Scientist: The target is a eukaryotic peptidyl-prolyl cis-trans isomerase, and the binder is a 65-residue helical miniprotein.

Target: MGSLVLELYWKHAPKTCKNFAELARRGYYNGTKFHRIIKDFMIQGGDPTGTGRGGASIYGKQFEDELHPELKFTGAGILAMANAGPDTNGSQFFITLAPTQWLDGKHTIFGRVCQGMQQRTRSLSGVFPRRSPVRHSDSTHNLT

Starting binder: SLKEIKKETEEAVQKTDELLGKVVKEFRDNGLSLKTLGKFYDAFEAIVASLYKIDDLLDEEIAKQ

The two are predicted to dock like this:
């Protein structure tokens, strides 16, 4: 699988986007895998331990949701935070493979996949982009 | 052994995710209630959380060996 190009929704989810971009910049996501894959639903990653039980945000262990009624789980390629209930965001995130409307209002949506979804669905690997993202905004992240 | 039990616990997580995927597919294919699918999702997530807790306890005991 090649690289994924992500567009981050800085206006809708500024804290969440800052967390993701900063963790990526620090190399926190380096070598992480999509540890949880559910066919025709979503892939979940962003846990440096690879166990499904790890990860912390740049703000501390957990931080609050940034929910917006205009952002809904309408299709594939939506980037959202995994959580263990309200206001429990850490470092783990998921990317939808199909509409997941039962999740509406329960997970912060903070971006979308611009490129690499077709290649990602055939192979589950990610590679850091050839260039690092800019310090405060990113359009490209490689995930494994 | 505790390591064998840990491996089986991890396989149970994977099996739980496989079942969730089948439920999602069934609901989508037949246009069933999204509200009910949300309840199934919450239930499956609770199972995984419990299995993760068991996995943590196993890690602690194995580390004593």
């Amino acid at each position: 699988m090649g690289s994924l190009v992500l567009e981050l929704y800085w206006k809708h989810a500024p804290k969440t986007c800052k967390n993701f971009a900063e963790l990526a910049r620090r190399g926190y996501y380096n070598g992480t895998k999509f540890h949880r894959i559910i066919k025709d639903f979503m892939i979940q990653g962003g846990d440096p331990t690879g166990t499904g039980r790890g990860g912390a945000s740049i703000y501390g262990k957990q931080f609050e949701d940034e929910l917006h009624p205009e952002l809904k789980f309408t299709g594939a390629g939506i980037l959202a935070m995994a959580n263990a209930g309200p206001d429990t965001n850490g470092s783990q995130f998921f990317i939808t493979l199909a509409p997941t409307q039962w999740l509406d209002g329960k997970h912060t949506i903070f971006g979308r996949v611009c490129q690499g979804m077709q290649q990602r669905t055939r192979s589950l690997s990610g590679v850091f982009p050839r260039r690092s993202p800019v310090r405060h905004s990113d359009s490209t992240h490689n995930l494994t | 052994s505790l390591k064998e039990i840990k491996k089986e616990t991890e396989e149970a997580v994977q099996k739980t995710d496989e079942l969730l995927g089948k439920v999602v597919k069934e609901f989508r294919d037949n246009g069933l209630s999204l509200k009910t699918l949300g309840k199934f999702y919450d239930a499956f997530e609770a199972i995984v959380a419990s299995l993760y807790k068991i996995d943590d306890l196993l890690d602690e005991e194995i580390a004593k060996q």

What does the site look like?

Colleague: The target's strands carry Arg36, Ile38 and Phe41, beside a helical stretch bearing Gln101, Trp102 and Leu103. Loops supply Asp40, Gly52, Arg53, Pro99 and Lys106. Two binder helices lie across this surface. Every structure and binding outcome here is computed, not measured.

Scientist: Do the binder substitutions Glu45 to Arg and Asp59 to Glu make it stickier to the target?

Colleague: No, it is predicted to be about equally sticky, so the start remains the running best. Salt bridges to the target's Arg36 and Arg53 go, but new hydrogen bonds may compensate: binder Arg45, Tyr41 and the Gly38 backbone reach target Asn83, His107 and Lys106, respectively.

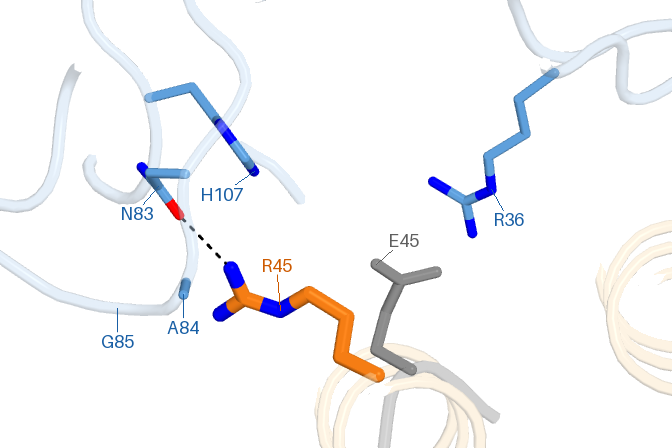
Glu45 to Arg near target Arg36 and Asn83, with the old side chain gray, the new orange and target residues blue. Here and below, any dashes link polar atoms that lie close in one sampled model; the discussion ignores those that don't recur across predictions.

Scientist: Does the variant with Asp17 to Ser and Tyr41 to Leu bind less or more avidly than the running best?

Colleague: Far less avidly in the prediction, with no reliable placement. Binder Asp17 pairs with target Arg36, and Tyr41 rests against target Phe41, Trp102 and Leu103. Losing the charge, the ring or both could be responsible.

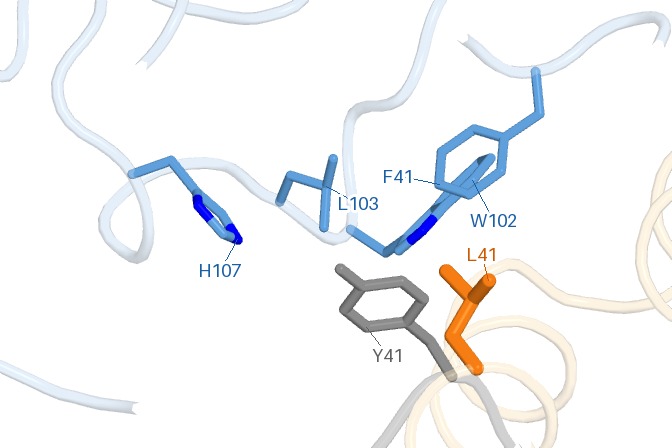
Tyr41 to Leu beside target Phe41, Trp102 and Leu103.

Scientist: Briefly, how do Asp17 to Asn and Leu20 to Pro change binding?

Colleague: They sharply erode predicted binding, and the binder's position becomes uncertain. Asparagine cannot form the salt bridge to target Arg36. Proline probably distorts the first helix where Leu20 covers the target's Ile38 and Phe41.

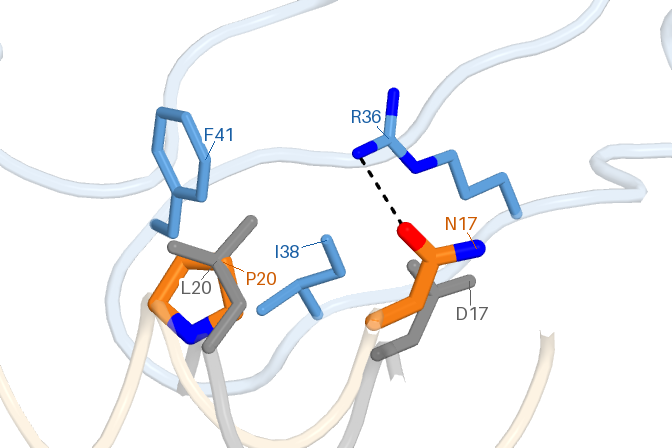
Asp17 to Asn and Leu20 to Pro near target Arg36, Ile38 and Phe41.

Scientist: Should I expect Arg28 to Leu and Glu45 to Asp to leave binding intact, or change it?

Colleague: Expect a large change for the worse. Binder Arg28 donates hydrogen bonds to the backbone of target Asp40 and Pro99, which leucine cannot do. The shorter Asp45 only grazes target Arg36, so both polar attachments are lost together.

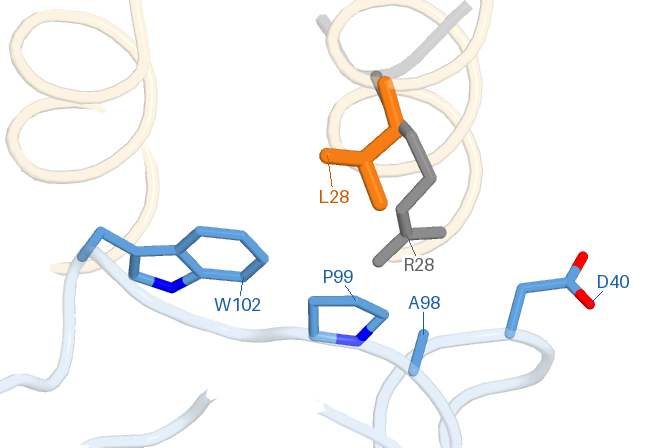
Arg28 to Leu near target Asp40, Pro99 and Trp102.

Scientist: What's the verdict on Asp17 to His with Glu45 to Trp?

Colleague: Unfavorable: much weaker predicted binding, with no trustworthy arrangement. Both original acids pair with the target's Arg36, and replacing them with rings presumably leaves its positive charge unanswered.

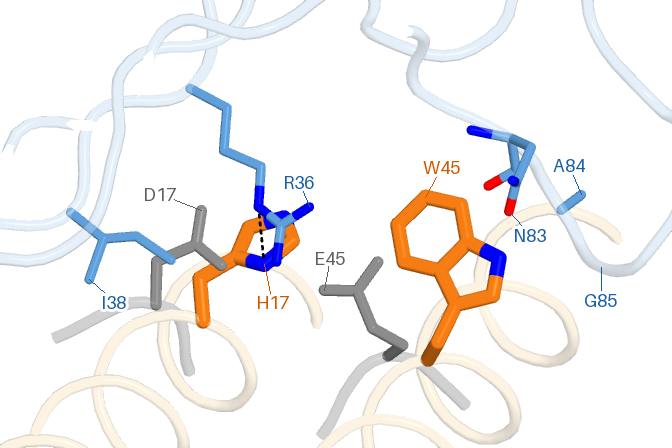
Asp17 to His and Glu45 to Trp around target Arg36, Ile38 and Asn83.

Scientist: What do Glu45 to Trp and Asp56 to Tyr do to affinity?

Colleague: They greatly reduce predicted affinity, and the binder finds no convincing position. Bulky aromatics replace acids paired with target Arg36 and Arg53, so lost charge or crowding could explain it.

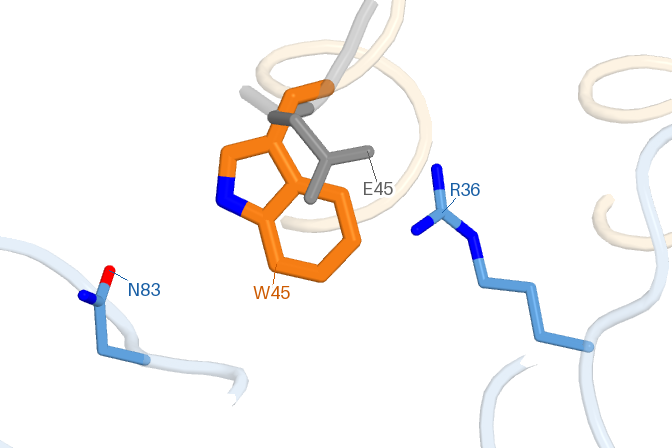
Glu45 to Trp near target Arg36 and Asn83.

Scientist: Is the binder stickier with Asp17 to Glu and Asp59 to Leu?

Colleague: No, it is modelled as less sticky. Glu17 keeps the salt bridge to target Arg36 but leaves Ile38, hinting that length matters as well as charge. Leu59 also gives up target Arg53, and binder Tyr52 slips off target Gly52.

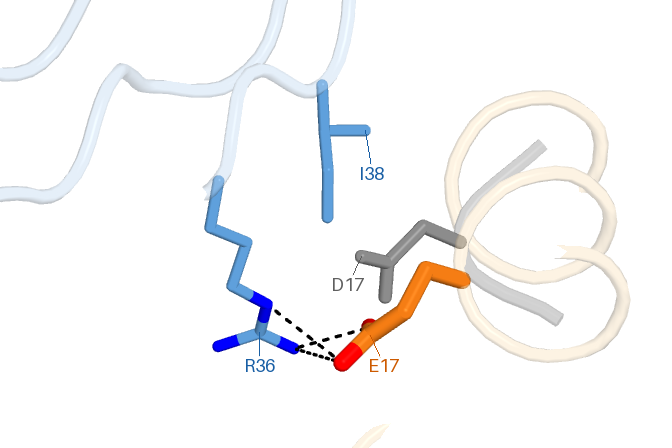
Asp17 to Glu beside target Arg36 and Ile38.

Scientist: Does the variant with Asp17 to Ala and Val24 to Leu bind less or more avidly?

Colleague: Much less avidly, by prediction. Leu24 keeps valine's contact with target Trp102 and adds Phe41, while Ala17 touches Ile38 but loses Arg36. The missing salt bridge seems the likelier cause, though leucine may also crowd the site.

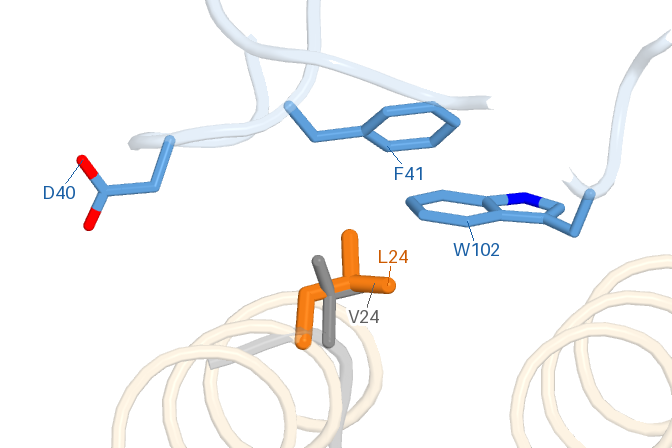
Val24 to Leu near target Phe41 and Trp102.

Scientist: How does combining Asp17 to Glu with Glu45 to Arg change binding?

Colleague: It severely erodes computed binding, leaving no dependable placement. Each substitution appears earlier in a less damaging variant. Perhaps target Arg36 can spare the acid at binder position 45 only while Asp17 stays in place.

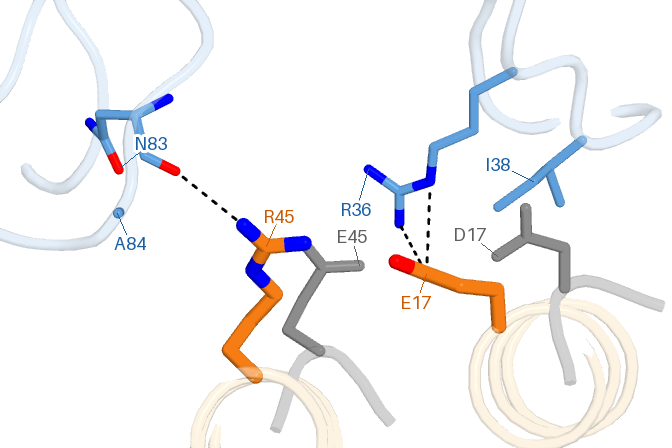
Glu45 to Arg and Asp17 to Glu around target Arg36, Ile38 and Asn83.

Scientist: Should I expect Leu34 to Gln and Tyr41 to His to leave binding intact?

Colleague: Expect a change for the better, making this the running best. Gln34 lies against target Gln101, as leucine did. His41 loses target Leu103 but stays against Phe41 and Trp102, adding a hydrogen bond to the latter. Binder Leu20 leaves target Ile38. The more polar side chains may suit this edge, but neither earns the credit alone.

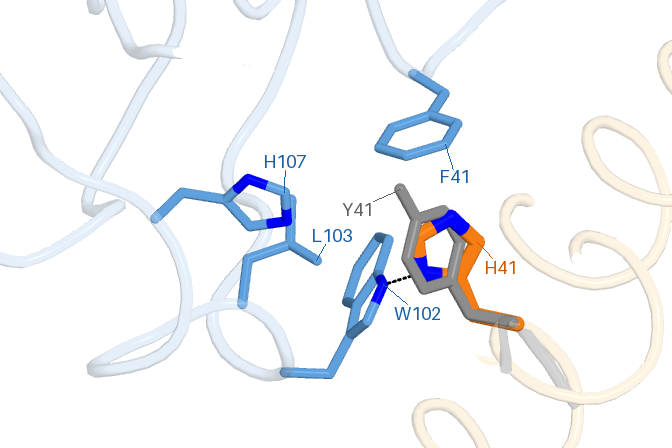
Tyr41 to His among target Phe41, Trp102 and Leu103.

Scientist: What's the verdict on Tyr52 to His with Asp55 to Leu?

Colleague: Favorable: stronger predicted binding, so this becomes the running best, with Gln34 and His41 retained. His52 keeps tyrosine's contacts with target Gly52 and Arg53. Leu55 loses a salt bridge but still lies along Arg53, whose hydrocarbon stem may suit it while binder Asp56 and Asp59 satisfy the charge. Elsewhere, binder Leu20 regains target Ile38 and Asp42 pairs with target Lys106, though His41 loses its hydrogen bond.

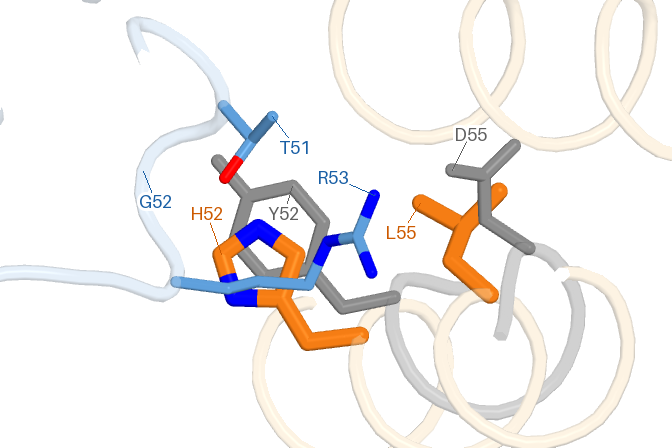
Tyr52 to His and Asp55 to Leu beside target Gly52 and Arg53.

Scientist: What do His41 to Tyr and Glu45 to His do to affinity?

Colleague: They leave predicted affinity about the same, and neither is kept. Tyr41 extends to target Leu103, Lys106 and His107. His45 trades the Arg36 salt bridge for hydrogen bonds to target Asn83 and contact with Ala84. Gains and losses seem to cancel.

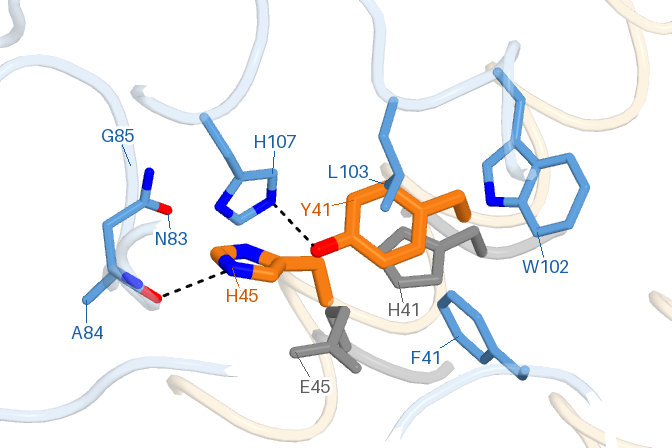
His41 to Tyr and Glu45 to His near target Asn83, Trp102 and His107.

Scientist: Do Gly21 to Ala and Leu37 to Ala make the binder stickier?

Colleague: No, less sticky in the model. Position 21 only brushes target Ile38 either way. Ala37 still meets target Trp102, but a methyl group probably covers that broad ring less well than leucine.

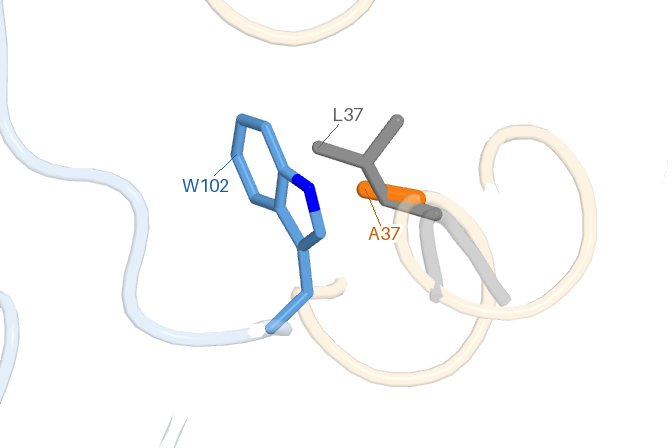
Leu37 to Ala against target Trp102.

Scientist: Does the variant with Phe27 to Lys and Glu45 to His bind less or more avidly?

Colleague: Less avidly, the prediction says. Lys27 reaches target Trp102, where phenylalanine had no stable contact, but His45 swaps Arg36 for Ala84, this time without bonding to Asn83. Binder Arg28 also loses target Asp40, and His52 loses target Gly52, suggesting a wider shift.

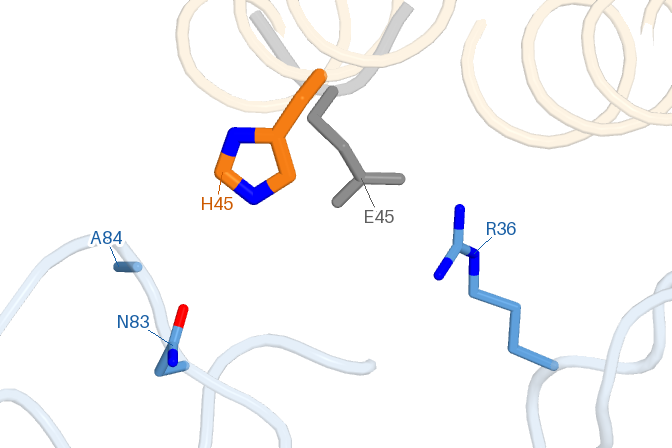
Glu45 to His near target Arg36, Asn83 and Ala84.

Scientist: How do His41 to Tyr and Val48 to Leu change binding?

Colleague: They leave modelled binding much as it is, so the running best stands. Tyr41 adds target Leu103 and a hydrogen bond to His107, while either residue at 48 only skims target Arg36. Apparently both rings serve at binder position 41.

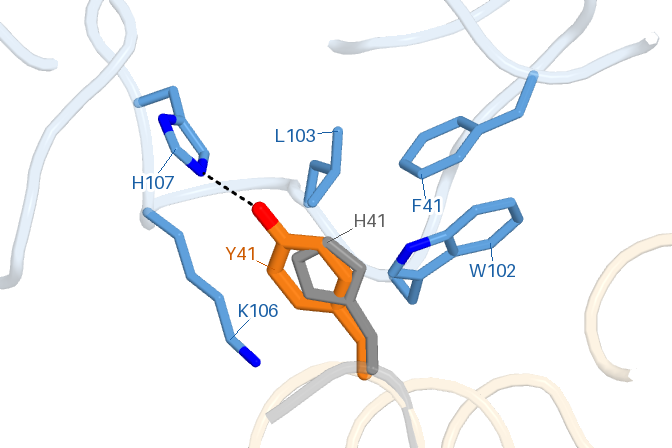
His41 to Tyr among target Phe41, Trp102, Leu103 and His107.

Scientist: Should I expect Asp17 to Phe and Leu55 to Ile to change binding?

Colleague: Yes, expect it to be far worse. Phe17 touches target Arg36 and Ile38 but cannot supply the salt bridge. Ile55, branched nearer the backbone than leucine, loses its hold on target Arg53. Both losses may contribute.

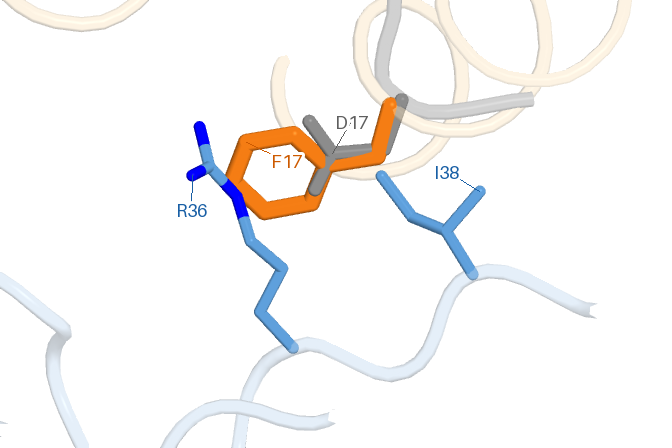
Asp17 to Phe beside target Arg36 and Ile38.

Scientist: What's the verdict on Val24 to Ala with Lys25 to Pro?

Colleague: Unfavorable: much weaker predicted binding. Ala24 still touches target Trp102, with less bulk. Position 25 has no lasting target contact either way, but proline likely bends the helix, which would fit binder Arg28 losing target Asp40.

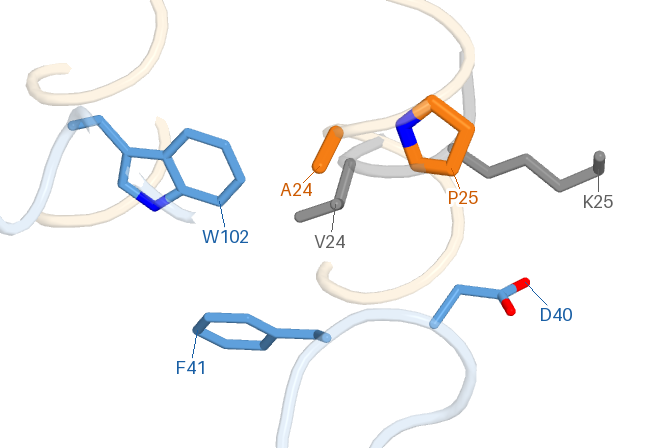
Val24 to Ala and Lys25 to Pro near target Asp40, Phe41 and Trp102.

Scientist: What do Val24 to Thr and Arg28 to Ala do to affinity?

Colleague: They reduce predicted affinity. Thr24 stays against target Trp102 but brings a hydroxyl to a hydrophobic contact. Ala28 cannot hydrogen-bond to the backbone of target Asp40 and Pro99, and binder Leu20 loses target Ile38.

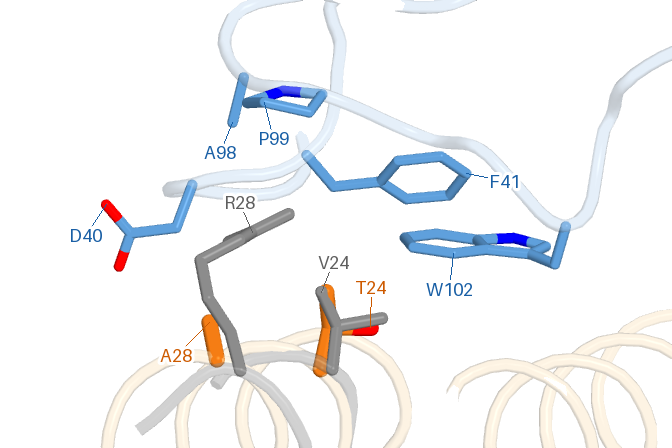
Val24 to Thr and Arg28 to Ala near target Asp40, Pro99 and Trp102.

Scientist: Which design comes out best overall?

Colleague: The one carrying Leu34 to Gln, Tyr41 to His, Tyr52 to His and Asp55 to Leu. It is predicted to bind far better than the start, with a confidently modelled interface.

Final binder: SLKEIKKETEEAVQKTDELLGKVVKEFRDNGLSQKTLGKFHDAFEAIVASLHKILDLLDEEIAKQ

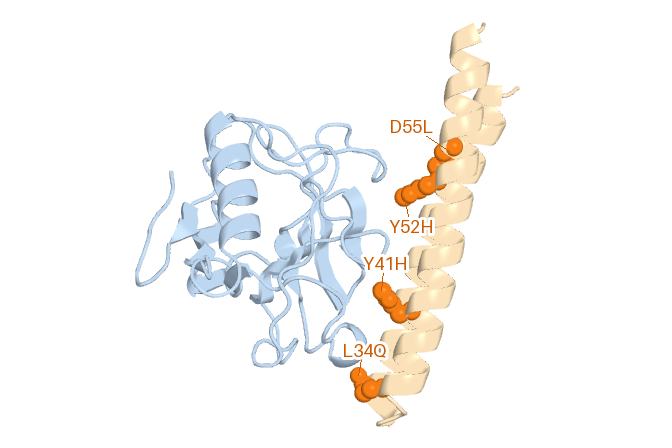
The final complex, with the target pale blue, the binder pale orange and side chains that differ from the start as orange spheres.

Scientist: So what does this target want from a binder?

Colleague: Substitutions come in pairs, so single-position preferences are inferences. The predictions favor a short acid at binder position 17, against target Arg36 and Ile38: every variant replacing Asp17 fares worse. Glu45 also pairs with Arg36, but seems replaceable when other hydrogen bonds compensate.

Over the target's Ile38, Phe41 and Trp102, they favor hydrophobic binder residues, Leu20, Val24 and Leu37, plus histidine or tyrosine at 41. Alongside, binder Arg28 holds the backbone of target Asp40 and Pro99, Asp42 pairs with target Lys106, and glutamine is accepted at 34. Around target Arg53, they favor His52 and Leu55 for packing, backed by the acids Asp56 and Asp59.

They disfavor prolines in the first helix, tryptophan at 45, removing Arg28, and shrinking the side chains that cover the target's Trp102.